# Reshaping a nanobody against 8-oxo-dGTP diphosphatase

The target is 8-oxo-dGTP diphosphatase from a Spirochaetota bacterium: MERRSVAGIVVCKEKVLIGKRKPGGPIGLLWEFPGGKVEDGESDAEALHREFLEEFDVEVKPLCPLGSSKFQSSSGERILTAWLVAVKEGAEFVLKEHSRIAWVLPQDLGEVDLADSDKKLLPILLQSLQKALGQSCVFS

The starting nanobody, numbered sequentially along its chain: EVQLVESGGGLVQAGGSLRLSCVASGIDIEDRFLAWYRQPPGNERDWVATIIDDREYYADSVKGRFTVSRDNAKNTLYLQMNSLEPEDTATYYCWDGYNNIWGQGTLVTVSS

Structure prediction before any mutation:
């Protein structure tokens, strides 16, 4: 079985959410699309819902995948799948595991110091985001 | 005004096949971000399949059995459903991911 990770892509007013992890983790001071590992017995959608609650105290509705890429972790090869997610209008992100968040235009993501896994995802993610940039930040 | 109209649902025996259609008006579906969702009776709407440009994504529960496609000339999105199981019983919805517009749905009932 391939090991799976998920990233939640929150789009609002043509910008996407990125977060900078607190020091001490594997990706340390790098930026990422928030997410994490899919646990045994979880679907990708369930993992995203759990990760956003754990990391931000925010409920999200995962909508659909936008792309995937493979990357190497300390435990071997993993697949990172980006999902478009909806958040409630006015959601407040409590930074439980991140030191910062930022909203970035997709065309500027190439300038961001992203974690390697997220950087590898970027080409296919940008193709998908071009088709989704009008979306609201609200639950559907 | 953008409208999506699904059709092709009905009653089918387990192991059978159905092809759903979603006819779009007010947009061209070419190169659009389009998806199928389904809502089983008494449950929330679940993602089934997505087509973005030439890329297709499928929920694990339908991989190898369902195929999403589009016919630009007919402005129609399709979902070919093979090897149907009772768990596939649901109302199926077409979704335009750019405009966040849903169709009315078409009911698929798979009998055992």
């Amino acid at each position: 079985m391939e090991r799976r990770s998920v990233a939640g892509i929150v789009v609002c007013k043509e910008k996407v959410l990125i977060g900078k992890r607190k020091p001490g983790g594997p990706i340390g001071l790098l930026w990422e699309f928030p997410g994490g590992k899919v646990e045994d017995g979880e679907s990708d959608a369930e993992a995203l819902h759990r990760e956003f609650l754990e990391e931000f105290d925010v409920e999200v509705k995962p909508l659909c995948p936008l792309g995937s890429s493979k990357f190497q972790s300390s435990s071997g090869e993993r697949i990172l799948t980006a999902w478009l997610v909806a958040v409630k209008e006015g959601a407040e992100f409590v930074l439980k595991e991140h030191s910062r968040i930022a909203w970035v235009l997709p065309q500027d993501l190439g300038e961001v110091d992203l974690a390697d896994s997220d950087k590898k995802l970027l080409p296919i993610l940008l193709q998908s985001l071009q088709k989704a940039l009008g979306q609201s930040c609200v639950f559907s | 005004e953008v409208q999506l109209v699904e059709s092709g649902g009905g009653l089918v025996q387990a192991g059978g096949s159905l092809r759903l259609s979603c006819v779009a008006s007010g947009i061209d579906i070419e190169d659009r971000f389009l998806a199928w969702y389904r809502q089983p009776p008494g449950n929330e709407r679940d993602w089934v399949a997505t087509i973005i440009d030439d890329r297709e994504y499928y929920a694990d529960s339908v991989k190898g059995r369902f195929t999403v496609s589009r016919d630009n000339a007919k402005n129609t999105l399709y979902l070919q459903m093979n090897s149907l199981e009772p768990e596939d019983t649901a109302t199926y919805y077409c979704w335009d991911g750019y405009n966040n517009i849903w169709g009315q749905g078409t009911l698929v009932t798979v009998s055992s």

Every structure and binding effect here is a computed prediction, not a measurement.

## The CDR loops at the target's helix

The first mutant is Arg55Gln/Tyr98Asn. In CDR2, Arg55 hydrogen-bonds to the target's Ser128 and Leu66 backbone and touches Ile124. In CDR3, Tyr98 rests on the target's helical Lys131 and Ala132. Provided both substitutions are present, the binder's predicted hold loosens greatly. No reliable pose emerges, perhaps because an aromatic surface and a long polar reach disappear together. The starting design remains the template, the best design so far, which only an improved mutant replaces.

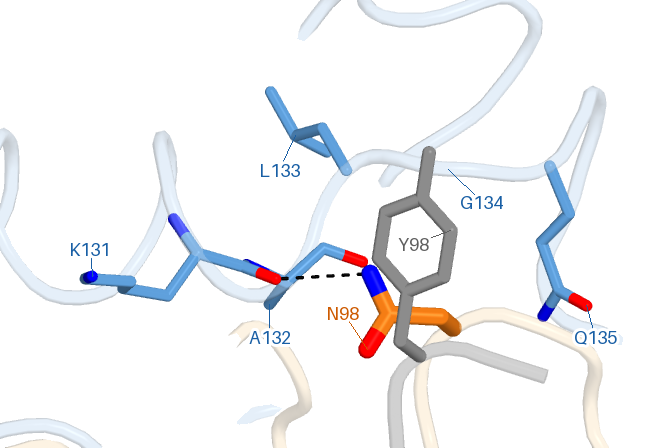
Tyr98Asn near target Lys131 to Gln135, with the old side chain gray, the new one orange and target residues blue. Here and below, any dashes link polar atoms that lie close in one sampled model; some don't hold up in repeat predictions, and the text doesn't count them.

Phe33Ser/Tyr98Arg changes Tyr98 along with Phe33 of CDR1, which spans the target's strand (Cys64, Leu66) and helix (Lys131, Ala132). Applied to this binder, the pair yields weaker predicted binding. The pose is uncertain, but serine offers little nonpolar surface, and arginine may repel the target's Lys131.

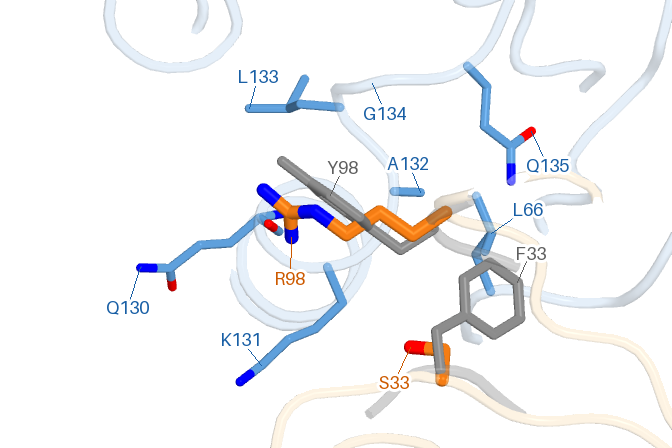
Phe33Ser/Tyr98Arg overlaid on the template's pose, near target Leu66 and Gln130 to Gln135.

Phe33Ile/Ile52Val/Gly97Leu alters Phe33, CDR2's Ile52, which meets target Leu66 and Ser128, and CDR3's Gly97, which has no stable contact. In this binder, the combination greatly boosts predicted binding and becomes the template. Ile33 retains Lys131, Val52 only grazes the target, and Leu97 reaches Leu84, Ala132 and Gln135. The binder's Tyr57 gains a hydrogen bond to the target's Ser68 backbone. Redistributing nonpolar bulk may improve the fit, though no single substitution can take the credit.

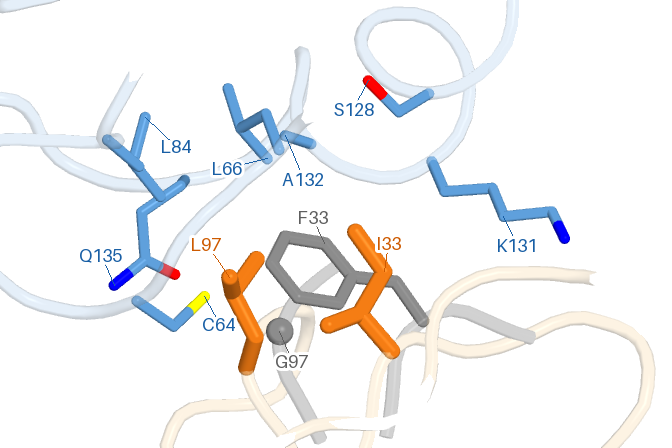
Phe33Ile and Gly97Leu among target Cys64, Leu66, Leu84, Lys131 and Ala132.

Ile33Val/Asp53Phe changes two partners of the target's Lys131: Ile33 leans against it, and CDR2's Asp53 forms a salt bridge with it. With both present, the predicted hold loosens sharply. No dependable pose remains, plausibly because the lysine loses its countercharge and some nonpolar cover.

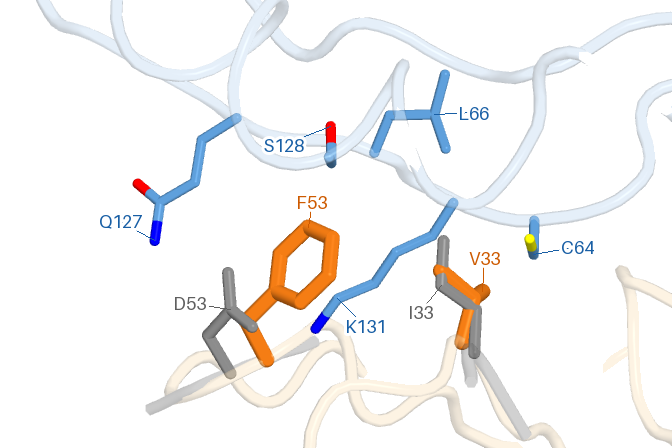
Ile33Val/Asp53Phe overlaid on the template's pose, near target Gln127, Ser128 and Lys131.

## CDR2 between strand and helix

Ile33Ala/Tyr57Asn shrinks Ile33, beside target Lys131, and CDR2's Tyr57, which lies over Pro65 and Gly67 and bonds to the Ser68 backbone. The pair yields a much looser predicted binder, with no settled pose. Proline and glycine present a surface well suited to a flat ring, which asparagine probably cannot cover, and alanine may leave a gap by the helix.

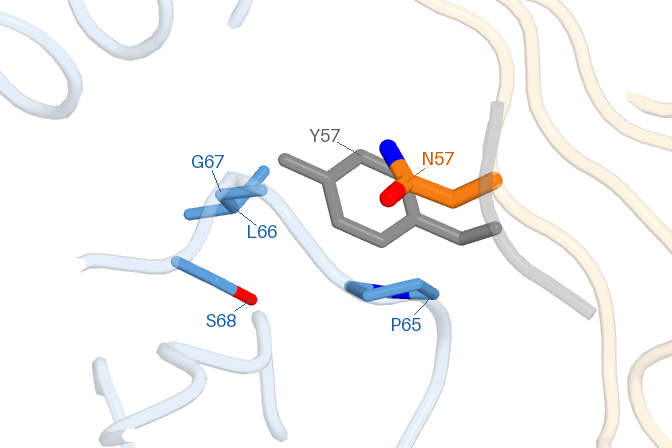
Tyr57Asn beside target Pro65 to Ser68.

Val52Thr/Arg55Phe replaces Val52, which brushes target Pro65, Leu66 and Ser128, and Arg55, which bonds to the Leu66 backbone. In this binder, the pair reduces predicted binding. Neither new residue keeps a lasting contact, although the binder's Asp31 and Ile33 gain contacts on the helix. Threonine's hydroxyl may suit the leucine poorly, and a phenyl ring cannot replace the hydrogen bond.

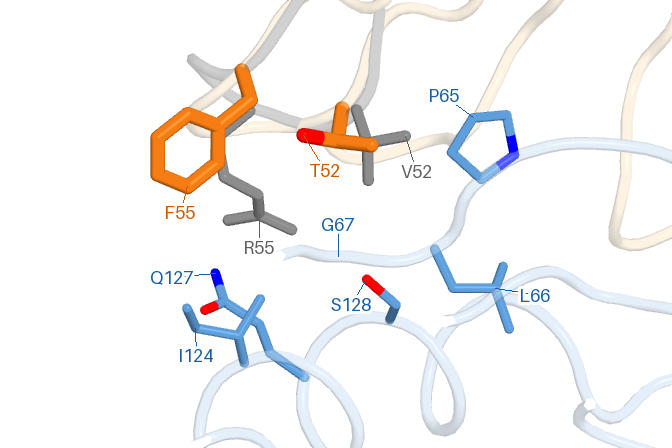
Val52Thr/Arg55Phe near target Pro65, Leu66, Ile124 and Ser128.

Val52Ile/Arg55Gln changes the same light contact and backbone bond. Provided both are present, the predicted hold tightens, and this mutant becomes the template. Ile52 settles against target Leu66, while Gln55 finds no regular partner. The binder's Glu30 backbone now bonds to Lys131, Ile33 reaches Ser128 and Thr50 meets Cys64, although Leu97 leaves Leu84 and Gln135. The gain may reflect this broader resettling. Arg55Gln also appeared in the first mutant, so that loss probably involved Tyr98Asn or the different background.

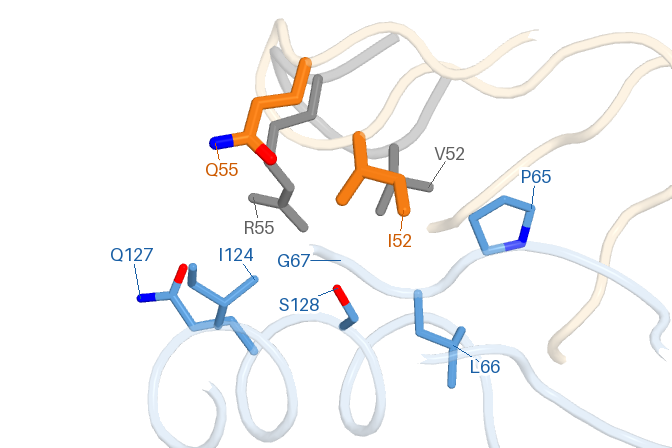
Val52Ile/Arg55Gln near target Pro65, Leu66, Ile124 and Ser128.

Ile29Val/Asp53Asn pairs a CDR1 residue lacking stable target contact with the aspartate bridging to target Lys131. Applied here, it yields a looser predicted binder. Val29 stays off the target, Asn53 hydrogen-bonds to Ser128 and Lys131, and the binder's Thr50 loses Cys64. The missing charge could matter, but so could a change in how residue 29 supports its loop.

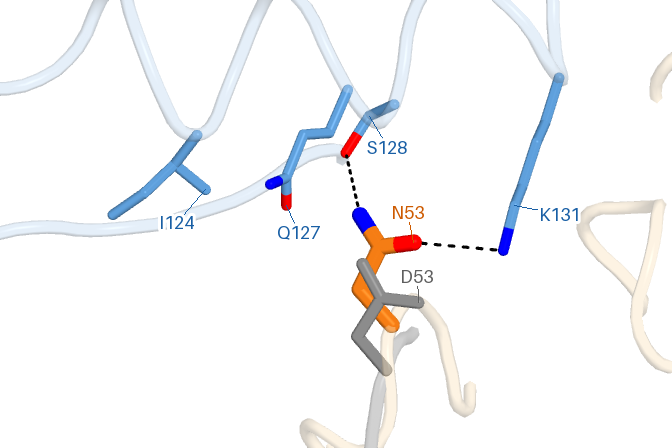
Asp53Asn near target Gln127, Ser128 and Lys131.

Ile52Val/Tyr57Phe trims Ile52, against target Leu66, and removes the hydroxyl from Tyr57, which covers Pro65 and Gly67 and bonds to the Ser68 backbone. In this binder, the pair boosts predicted binding and is carried forward. Val52 keeps Leu66, Phe57 extends its contacts to Ser68 and Thr81, and the binder's Gln55 takes over bonding to the Ser68 backbone. The ring may sit more snugly while its neighbor satisfies the polar group.

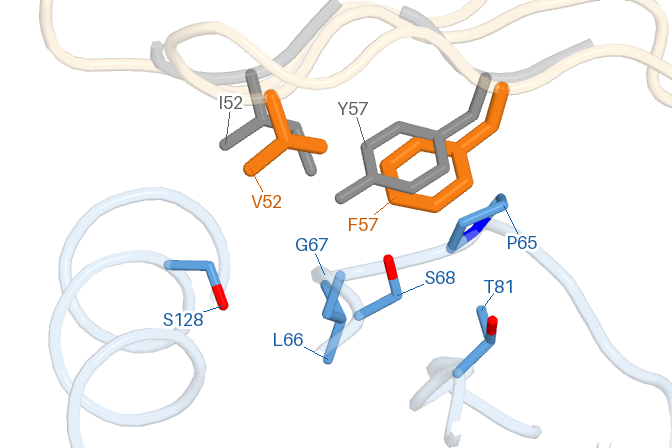
Ile52Val/Tyr57Phe along target Pro65 to Ser68, with Thr81 and Ser128.

## The helix end and the surrounding contacts

Asp53Glu/Tyr98Ile lengthens Asp53, now bonded to target Gln127 as well as Lys131, and replaces Tyr98, which covers Lys131 through Gly134, where the helix runs into a loop. With both present, the predicted hold loosens. Glu53 preserves the salt bridge but loses the Gln127 hydrogen bond, and Ile98 reaches only Lys131. Charge and hydrophobicity alone seem insufficient without the matching shapes.

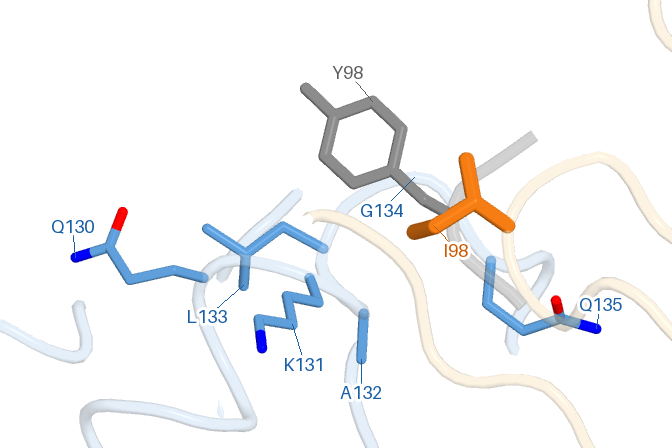
Tyr98Ile beside target Gln130 to Gln135.

Asp31Tyr/Leu97Ser changes CDR1's Asp31, which skims target Lys131, and Leu97, which sits against Cys64 and Ala132. It yields a binder predicted to be about equivalent to the template, which stays. Both new residues touch only lightly, while the binder's Trp95 picks up Cys64 and Thr50 loses it. Leucine's bulk appears dispensable here, perhaps because the tryptophan compensates.

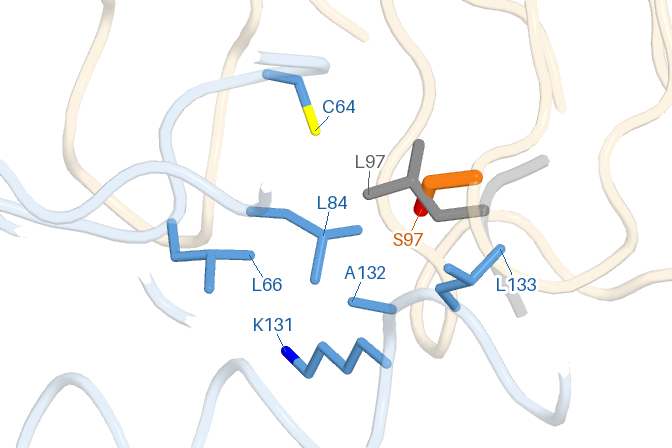
Leu97Ser near target Cys64, Leu84 and Ala132.

Val52Gln/Phe57Glu/Tyr98Trp alters the residues covering target Leu66, the Pro65 patch and the helix end, respectively. In this binder, the trio sharply reduces predicted binding, leaving no trustworthy pose. Polar groups probably suit the strand's nonpolar surface badly, and tryptophan's own effect cannot be separated from theirs.

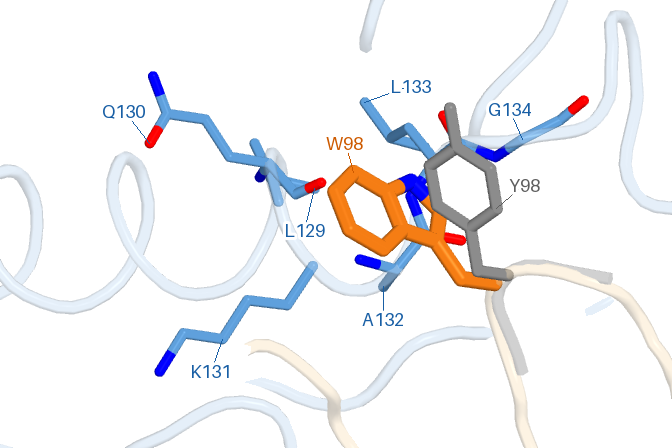
Tyr98Trp overlaid on the template's pose, near target Leu129 to Gly134.

Asp53Asn/Leu97Gly removes the charge facing target Gln127 and Lys131 and the side chain touching Cys64 and Ala132. Provided both are present, the predicted hold stays about the same, and the template is kept. Asn53 again bonds to Ser128 and Lys131, and Gly97 makes only faint contact, while the binder's Trp47 and Trp95 gain Cys64. Hydrogen bonds can apparently stand in for the salt bridge here, so the earlier loss with Asn53 cannot simply be blamed on charge.

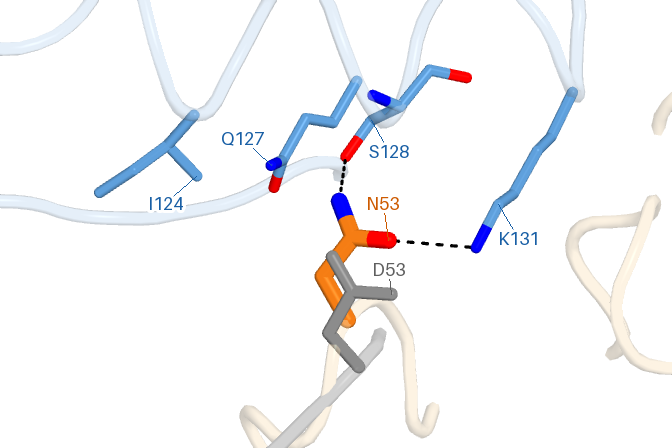
Asp53Asn beside target Ile124, Gln127, Ser128 and Lys131.

Asp31Val/Val52Asp/Tyr98Ser replaces a glancing contact with target Lys131, the valine on Leu66 and the ring over the helix end. It yields a far looser predicted binder whose placement is unresolved. Burying a carboxylate against leucine is likely costly, and serine is too small to cover what tyrosine did.

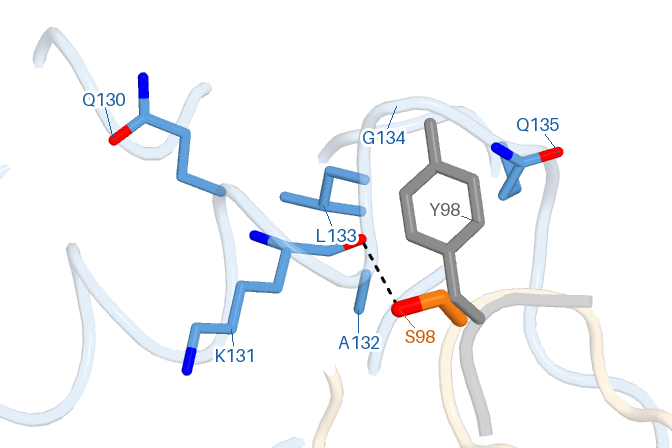
Tyr98Ser near target Gln130 to Gln135.

Glu30Tyr/Trp95Tyr/Tyr98Gln changes Glu30, whose backbone bonds to target Lys131, CDR3's Trp95, which rests on Leu63, and Tyr98 at the helix end. In this binder, the combination reduces predicted binding. Tyr30 keeps the bond, as a backbone interaction allows, but Tyr95 leaves Leu63 and Gln98 retains only Lys131. Lost aromatic coverage is the likely cause.

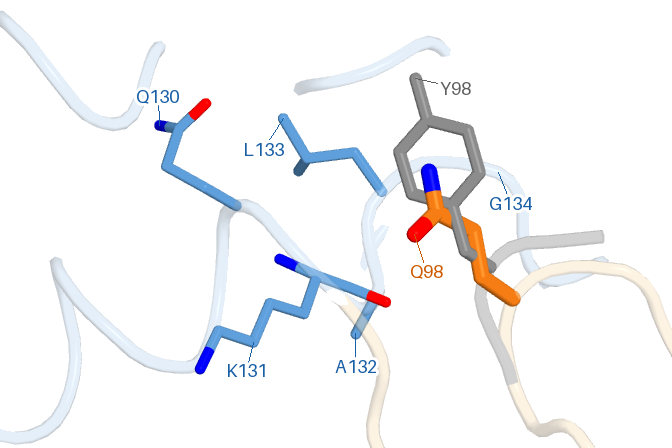
Tyr98Gln beside target Gln130 to Gly134.

## The interface as a whole

The best design carries Phe33Ile/Ile52Val/Arg55Gln/Tyr57Phe/Gly97Leu and is predicted to bind far better than the starting nanobody, with a confidently modelled interface.

Its sequence is: EVQLVESGGGLVQAGGSLRLSCVASGIDIEDRILAWYRQPPGNERDWVATIVDDQEFYADSVKGRFTVSRDNAKNTLYLQMNSLEPEDTATYYCWDLYNNIWGQGTLVTVSS

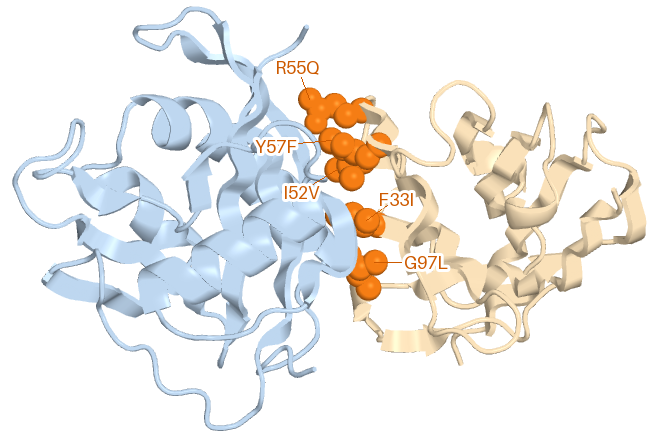
The final complex, with the target pale blue, the binder pale orange and side chains that differ from the start as orange spheres.

Along the target's strand, the predictions favor nonpolar cover: Trp95 on Leu63, valine or isoleucine at binder position 52 on Leu66, and an aromatic ring at 57 over Pro65 and Gly67, with phenylalanine in the best design. Gln55 supplies a hydrogen bond to the Ser68 backbone, and framework residues Tyr37 and Trp47 also engage the strand.

At the helix, they favor Ile33 against Ser128 and Lys131, a short polar partner for Lys131 at 53 (aspartate, or asparagine in some backgrounds), and Tyr98 across the helix end. Binder positions 31 and 97 appear more forgiving.

The predictions argue against polar residues at 52, losing the ring at 57, going smaller than isoleucine at 33 and replacing Tyr98. Every mutant with such a change fared worse, but each also carried other substitutions, so these preferences remain inferences.